A leucine on the side of a helix, with a phenylalanine next to it, marks the site on UPF0102 protein MM35RIKEN_05680, from Bacillota. The binder is a nanobody, numbered sequentially along its chain rather than by an antibody scheme. Every structure and every effect on binding described here is computed, not measured.

The target sequence, possibly one domain of the protein, is: MSRSVGTWGEAQVANYLRQKKFRLVAHSYRCRFGEIDLIAMDGNTLCFVEVKTRSNLSVGLPRDYVTAAKRERIRKTALFYLSEKNLDCPVRFDVAEVYRGADGGVARITYMKNAFEVEAN

The starting nanobody is: QVQLVETGGGLVQAGGSLRLSCATSGFTTDDYIIGWYRQAPGKERELVASIMEDDFTYYADSVKGRFTISRDNAKNTISLEMNSLKPDDTAVYYCNIIFIRNIGIRNWGQGTQVTVSS

Modelled complex:
């Protein structure tokens, strides 16, 4: 399988976010600490978005959680991104689930703002 | 606000060494990264090395193997040991800290000048 379902899903979520007036900043950001699928601005808030691509056949199955270990890697990657880009804006961690229909199109997108919280002081 | 004060810069011959220090205060339980940055005349400020609260480190390719970032919890300092210095390392060096929750507030200090003569 040479085709990545996540790559298609990232494109669909990117289009969805543009329609919602987010400004796309980056996709497939990678550093030594991990990866972030999409980075976008929602107003003045920088959103680090994890994209989960699922087939329409998986509708109704238990939702995949972002594990504690993966959340830690995402947070580290986000910290590094902010440090590298010298940014000082509010951040948020979001999750998008995109369901691919049998015809190859988008059956549904579920977008969860603030899907896991930045640890409080 | 966390306050960061850079010291240790100076003039050094190529091949020499310097140790920069960044005094820190006001640590929290939030996730953070502390970085050393540098800015040469006419260039953008660039990240040189960084260290996370769990001592996980990063080095820019241009300094890897020559620079070492470290933390001294007893002194509340973050240090950058710079060896095998080159004229291209000449810049004002800054330290800065980013907290994941409270990143809208960053204050750059005056920095410390490092000058490497050939």
């Amino acid at each position: 399988m040479s085709r990545s379902v996540g790559t298609w899903g990232e494109a669909q979520v990117a289009n969805y976010l543009r329609q919602k007036k987010f400004r796309l900043v980056a996709h497939s950001y990678r550093c030594r600490f991990g990866e972030i699928d999409l980075i976008a601005m929602d107003g003045n808030t920088l959103c680090f978005v994890e994209v989960k691509t699922r087939s329409n056949l998986s509708v109704g199955l238990p939702r995949d959680y972002v594990t504690a270990a993966k959340r830690e890697r995402i947070r580290k990657t986000a910290l590094f991104y902010l440090s590298e880009k010298n940014l000082d804006c509010p951040v948020r961690f979001d999750v998008a689930e995109v369901y691919r229909g049998a015809d190859g199109g988008v059956a549904r997108i579920t977008y969860m703002k603030n899907a896991f919280e930045v640890e409080a002081n | 606000q966390v306050q960061l004060v850079e010291t240790g810069g100076g003039l050094v011959q190529a091949g020499g060494s310097l140790r920069l220090s960044c005094a820190t205060s006001g640590f929290t339980t939030d996730d953070y990264i502390i970085g050393w940055y540098r800015q040469a005349p006419g260039k953008e400020r660039e990240l040189v090395a960084s260290i996370m609260e769990d001592d996980f480190t990063y080095y820019a390719d241009s300094v890897k193997g020559r620079f070492t970032i470290s933390r001294d919890n007893a002194k509340n300092t973050i240090s950058l040991e710079m060896n095998s210095l080159k004229p291209d390392d000449t810049a004002v060096y800054y330290c800065n800290i980013i907290f994941i929750r409270n990143i809208g507030i960053r204050n750059w200090g005056q920095g410390t000048q490092v000058t490497v003569s050939s």

The leucine is target L79, whose helix also presents F80, L82 and S83, with the charged E72, R75 and K76 toward one end. Target loops add R32 and F33 on one side and N86 to P90 beyond the helix, while V91, F93 and V118 offer more nonpolar surface. Each variant is made from, and compared with, the parent sequence, meaning the best design so far.

The first variant combines D30->P in CDR1 with I98->Y in CDR3. Binder D30 only grazes target V118 and E119, while I98 rests against target L82 and S83. Predicted binding is unchanged, and the parent sequence stays. Y98 keeps the packing and adds hydrogen bonds to the backbone of target L82 and L87, but P30 makes no lasting contact and binder R101 leaves target V118. Gains and losses may cancel, though the two replacements cannot be separated here.

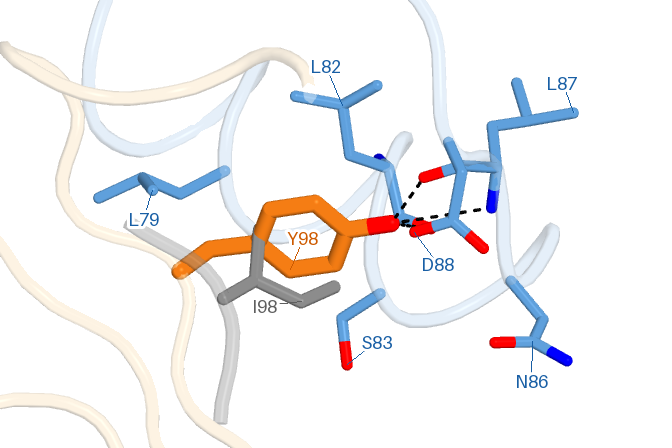
Binder I98->Y near target L82, S83 and L87, with the old side chain in gray, the new one in orange and the target's residues in blue. Only one of the repeated predictions is pictured each time, with dashes for its possible hydrogen bonds; only those that persist from model to model count as bonds in the text.

Next come I103->G and G104->R, neighbours in CDR3. Binder I103 lies against target V91, and G104 just brushes target D88 and C89. The pair is expected to enhance affinity, and this variant becomes the parent sequence. R104 forms a salt bridge with target D88, hydrogen-bonds to the backbone of C89 and lies along L82 and V91, which G103 now hardly reaches. Arginine plausibly suits this spot because its long stem covers nonpolar surface while its tip meets an acid. The glycine may help the loop turn, but its share is unknown.

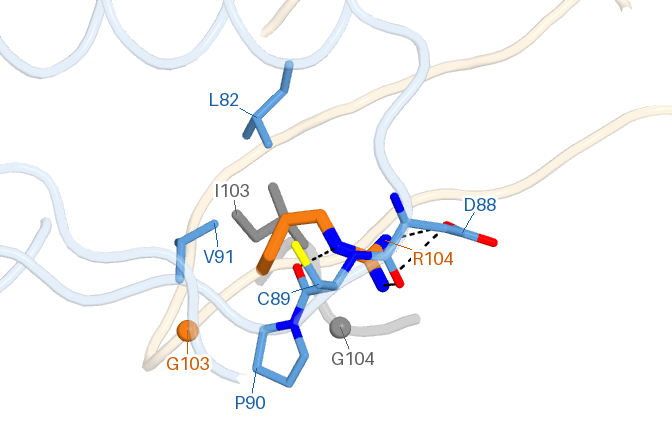
Binder I103->G and G104->R beside target L82, D88, C89 and V91, with the old binder laid onto the new pose.

N102->S alters a CDR3 residue that has no stable contact with the target. The predicted effect is neutral, so the replacement is not kept. Serine finds no partner either, and although binder M52 picks up target L79, position 102 seems indifferent to this exchange of small polar side chains.

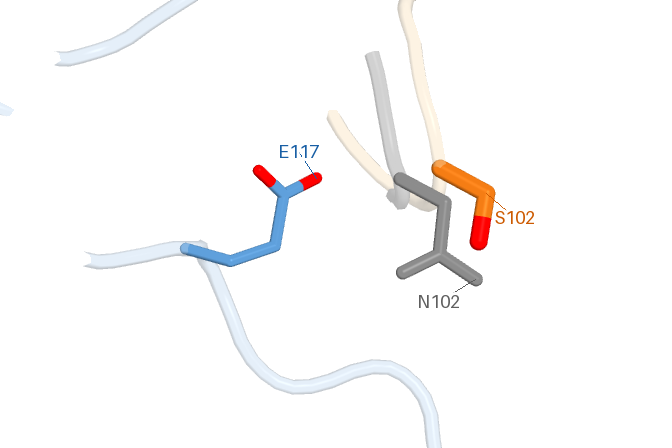
Binder N102->S, shown with target E117.

One variant joins M52->E and Y58->T in CDR2 with R104->S. Binder M52 sits against target F33 and K76, Y58 against F80, and R104 holds the salt bridge to D88. The modelled interaction gets much weaker, and the variant is dropped. No reliable pose emerges, so new contacts cannot be read. Putting a charge beside a phenylalanine, removing an aromatic ring and giving up the salt bridge could each contribute.

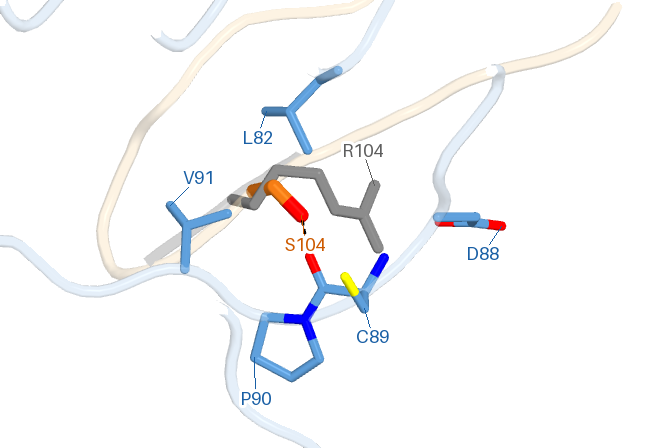
Binder R104->S, shown with target L82, D88, C89 and V91.

D54->E lengthens an acidic CDR2 side chain that forms a salt bridge with target K76. Predicted binding stays about level, and the parent sequence is retained. E54 has no persistent contact with the target, which suggests that the salt bridge from this position adds little, as is common for ion pairs exposed to water.

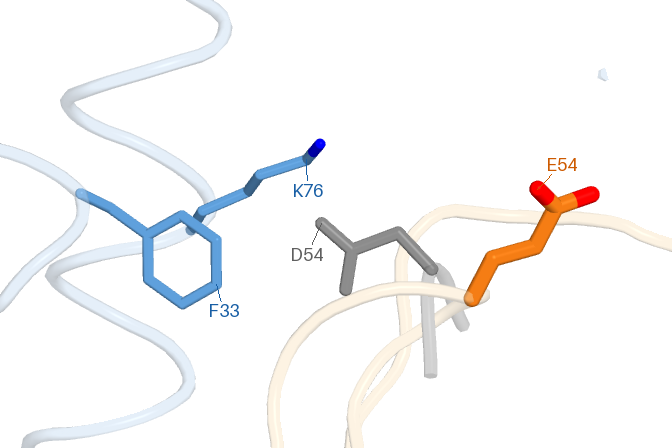
Binder D54->E near target F33 and K76.

In CDR1, Y32->I replaces a tyrosine that only skims target L79. This is expected to reduce affinity and is not carried forward. Isoleucine skims L79 in the same way, so the contacts do not explain the loss.

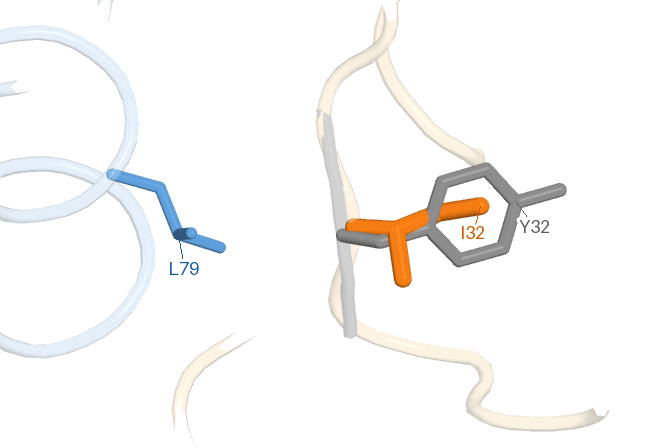
Binder Y32->I beside target L79.

The same position is changed again by Y32->P, together with R101->Y in CDR3. In the parent sequence, Y32 has its light contact with target L79 and R101 an equally light one with target A120. The predicted effect is negative, and neither replacement is kept. The model cannot place this binder with confidence. Proline restricts the backbone and tyrosine removes a charge near the target's acidic C-terminal stretch, but the loss cannot be assigned to either.

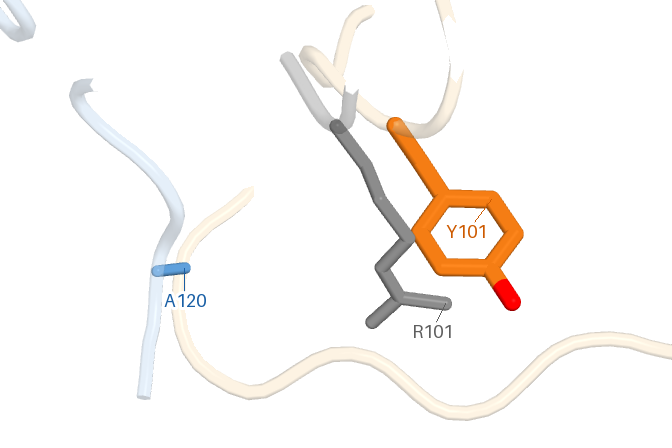
Binder R101->Y, shown with target A120.

F56->H in CDR2 is paired with F99->Q in CDR3. Binder F56 leans on target R32 and F33, whereas F99 is only at the fringe of target L79. The modelled interaction is about as strong as before, so the parent sequence stands. H56 keeps F33 but loses the packing on R32, which instead gains a backbone hydrogen bond with binder T57. Q99 remains marginal. A flat ring may be enough at position 56, and position 99 appears to tolerate a polar residue.

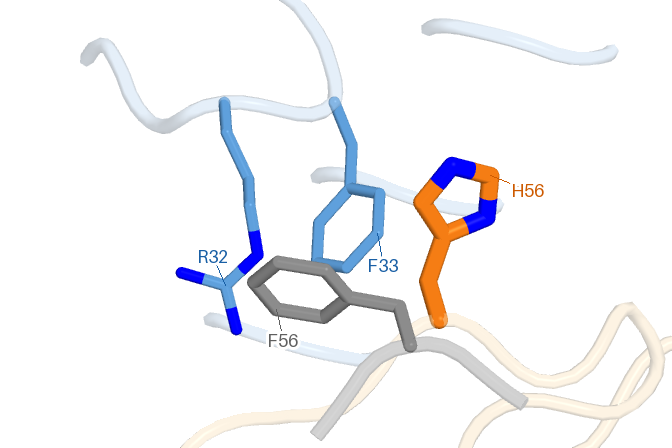
Binder F56->H next to target R32 and F33.

I33->A shortens the CDR1 side chain that nestles among target L79, F80 and S83. It is predicted to diminish binding sharply and is discarded. No trustworthy pose remains. Since this is a lone replacement, the loss belongs to position 33, probably because a methyl group cannot cover the nonpolar face of the helix as isoleucine does.

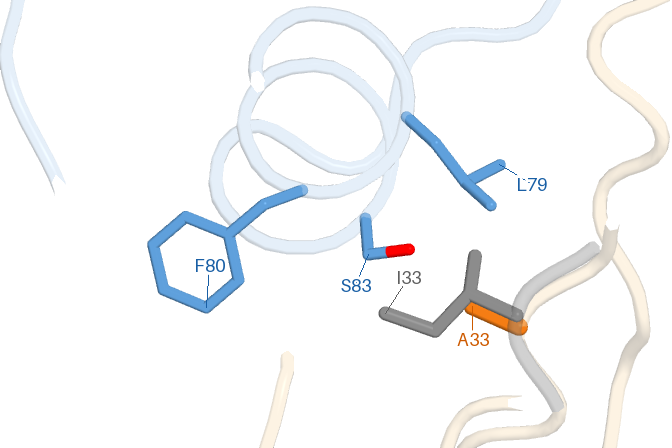
Binder I33->A, shown with target L79, F80 and S83.

Another variant makes D31->V in CDR1 along with M52->V and D54->L in CDR2. Binder D31 forms a salt bridge with target R75, though it also lies near the like charge of E72. M52 contacts target F33 and K76, and D54 pairs with K76. Predicted binding is greatly reduced, and the parent sequence is unaltered. The pose is too uncertain to inspect. Removing both acids leaves the basic end of the helix without its partners, and valine lacks the reach of methionine. Given the neutral result for D54->E, positions 31 and 52 are the likelier causes.

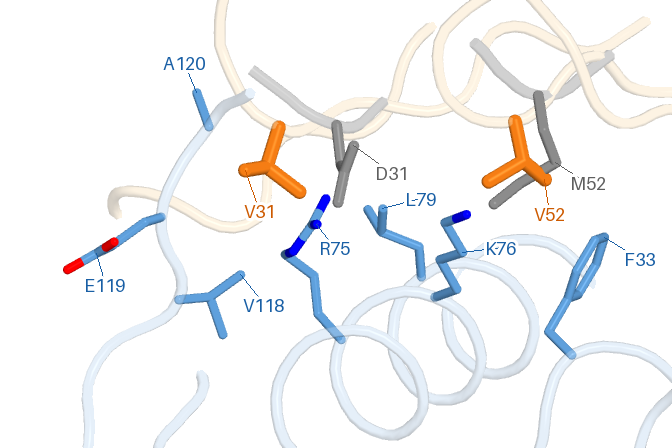
Binder D31->V and M52->V, shown with target F33, R75, K76 and L79.

Y58->V, I100->W and G103->L are then made together. Binder Y58 touches target F80, I100 in CDR3 fills the patch formed by target L79, V91, F93 and V118, and G103 is in faint contact with V91. The predicted effect is strongly negative, and the set is rejected. With no dependable pose, any reason is tentative: tryptophan may overfill the patch, leucine may crowd the loop beside R104, and valine may fall short of F80.

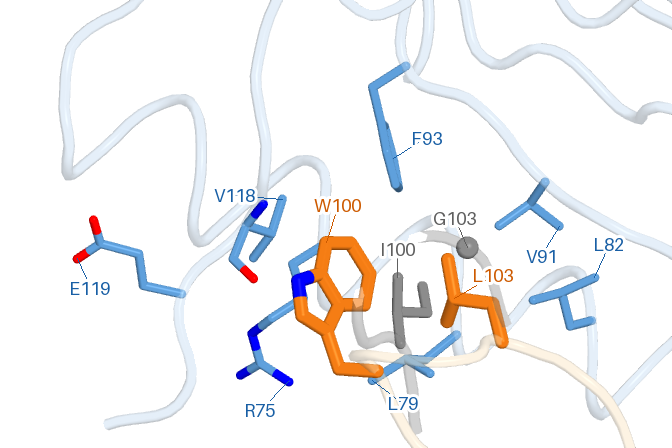
Binder I100->W and G103->L, shown with target L79, V91, F93 and V118.

Y32->P returns, this time with E53->D in CDR2 and I100->L. Binder Y32 grazes target L79, E53 has no regular partner, and I100 occupies the nonpolar patch between L79 and V118. The combination is predicted to boost binding and becomes the parent sequence. D53 forms a salt bridge with target K76, L100 shifts toward R75 while keeping L79 and V118, and P32 makes no steady contact. Binder D31 also gains a backbone hydrogen bond with target R75, M52 reaches L79 and F56 reaches F80. The binder seems to seat more closely on the helix, though no single replacement can take the credit. Proline at 32 is acceptable in this setting, which casts some suspicion on R101->Y in the earlier pairing.

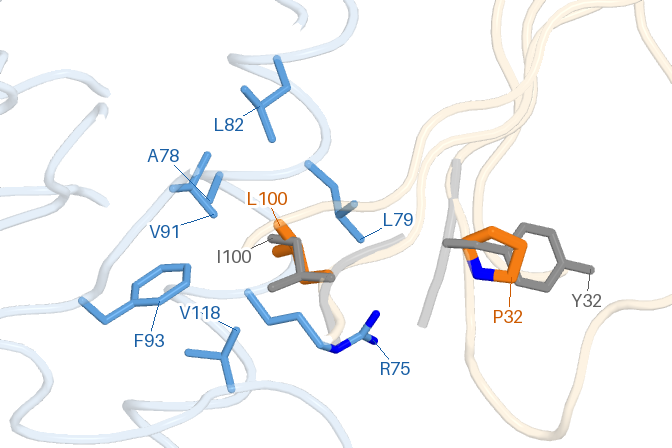
Binder I100->L and Y32->P, shown with target R75, A78, L79 and V118.

M52->F puts an aromatic ring in place of the methionine lying among target F33, K76 and L79. The modelled interaction becomes far weaker, so methionine stays. The complex has no well-defined pose. The space probably needs a slim, flexible, nonpolar chain, a reading that also fits the poorly ranked variants containing glutamate or valine here.

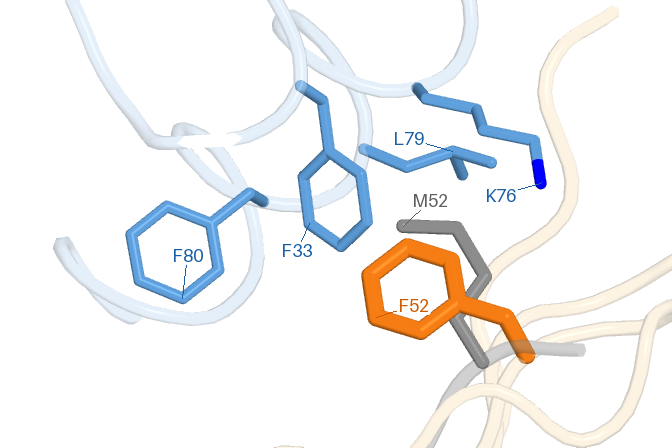
Binder M52->F, shown with target F33, K76, L79 and F80.

I33->F is combined with F56->V. Binder I33 contacts target L79, F80 and S83, and binder F56 spans target R32, F33 and F80. These replacements are expected to reduce affinity substantially and are not adopted. The new binder F33 touches the same helix residues, but V56 retains only target F33. Binder D31 loses its salt bridge with target R75 and Y37 leaves N86, while D53 and D54 gain salt bridges to R75 and K76. The larger ring at 33 may displace the binder, or the lost ring at 56 may leave too much surface uncovered.

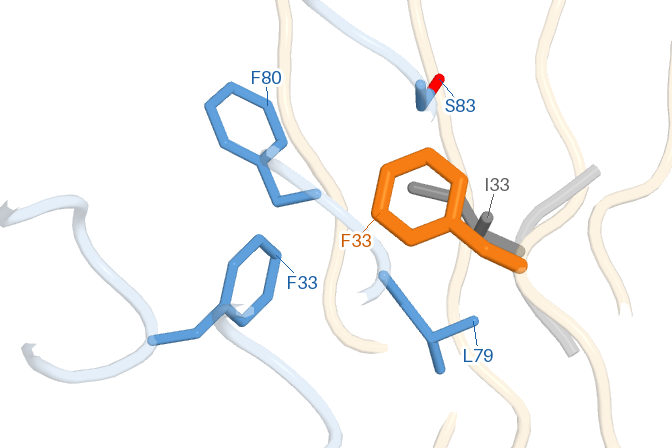
Binder I33->F against target L79, F80 and S83.

I98->Y is now made alone, at a point where the isoleucine touches target L79, L82 and S83. Predicted binding is improved, and the variant takes over as the parent sequence. Tyrosine preserves that packing and adds a hydrogen bond to the backbone of target L87. Binder L100 trades target V118 for A78 and R101 gains a salt bridge with E72, while R104 leaves V91 and W108 leaves N86. A ring with a hydroxyl tip likely suits the place where the nonpolar helix gives way to exposed loop backbone. Its earlier neutral result may reflect the accompanying D30->P or the different parent sequence.

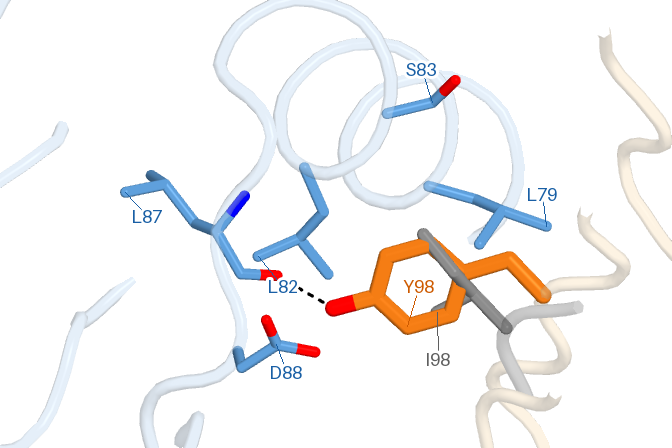
Binder I98->Y beside target L79, L82, S83 and L87.

R104->E reverses the charge of a residue that forms a salt bridge with target D88 and hydrogen-bonds to the backbone of D88 and C89. This is predicted to diminish binding severely, and arginine is retained. E104 touches target C89 and P90 and hydrogen-bonds to the V91 backbone, but it places a negative charge near D88. Binder Y98, L100 and R101 also lose contacts with target S83, R75 and E72, respectively. Repulsion is the likely cause, and it appears to unsettle much of CDR3.

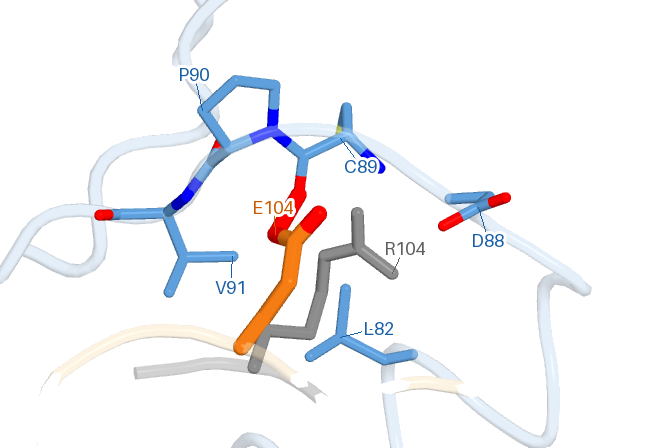
Binder R104->E near target D88, C89, P90 and V91.

The best design overall carries Y32->P, E53->D, I98->Y, I100->L, I103->G and G104->R. Its predicted binding is much improved over the start, with moderate confidence in the modelled interface.

Its sequence is: QVQLVETGGGLVQAGGSLRLSCATSGFTTDDPIIGWYRQAPGKERELVASIMDDDFTYYADSVKGRFTISRDNAKNTISLEMNSLKPDDTAVYYCNIYFLRNGRIRNWGQGTQVTVSS

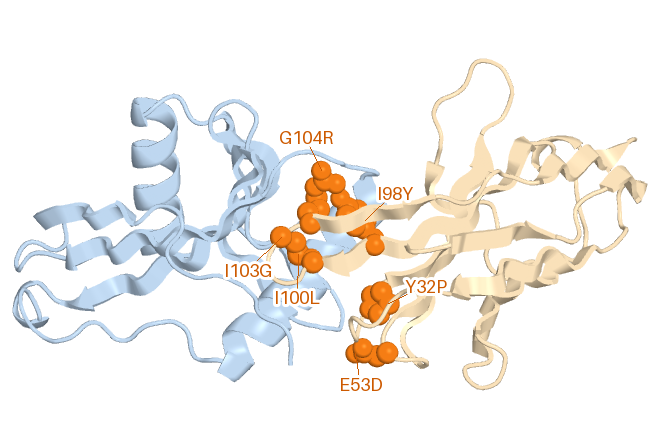
The whole final complex, with the target in pale blue, the binder in pale orange and the side chains that differ from the start as orange spheres.

The predictions favor a binder that covers the helix around target L79, F80, L82 and S83 with closely fitted nonpolar side chains. That means isoleucine at binder position 33, methionine at 52 and a tyrosine at 98 that reaches the target's L87 backbone. With evidence only from combined replacements, they also favor a medium aliphatic residue at 100 and rings at 56 and 58 facing target F33 and F80. Around this core they favor complementary charges, most clearly arginine at binder 104 against target D88. Acids at 31 and 53 toward target R75 and K76, and arginine at 101 toward target E72, fit the same pattern with less direct support. Binder positions 54, 99 and 102 tolerate the polar replacements tried. The changes to avoid are an alanine at 33, a rigid ring at 52, an acid at 104 and, less severely, an isoleucine at 32.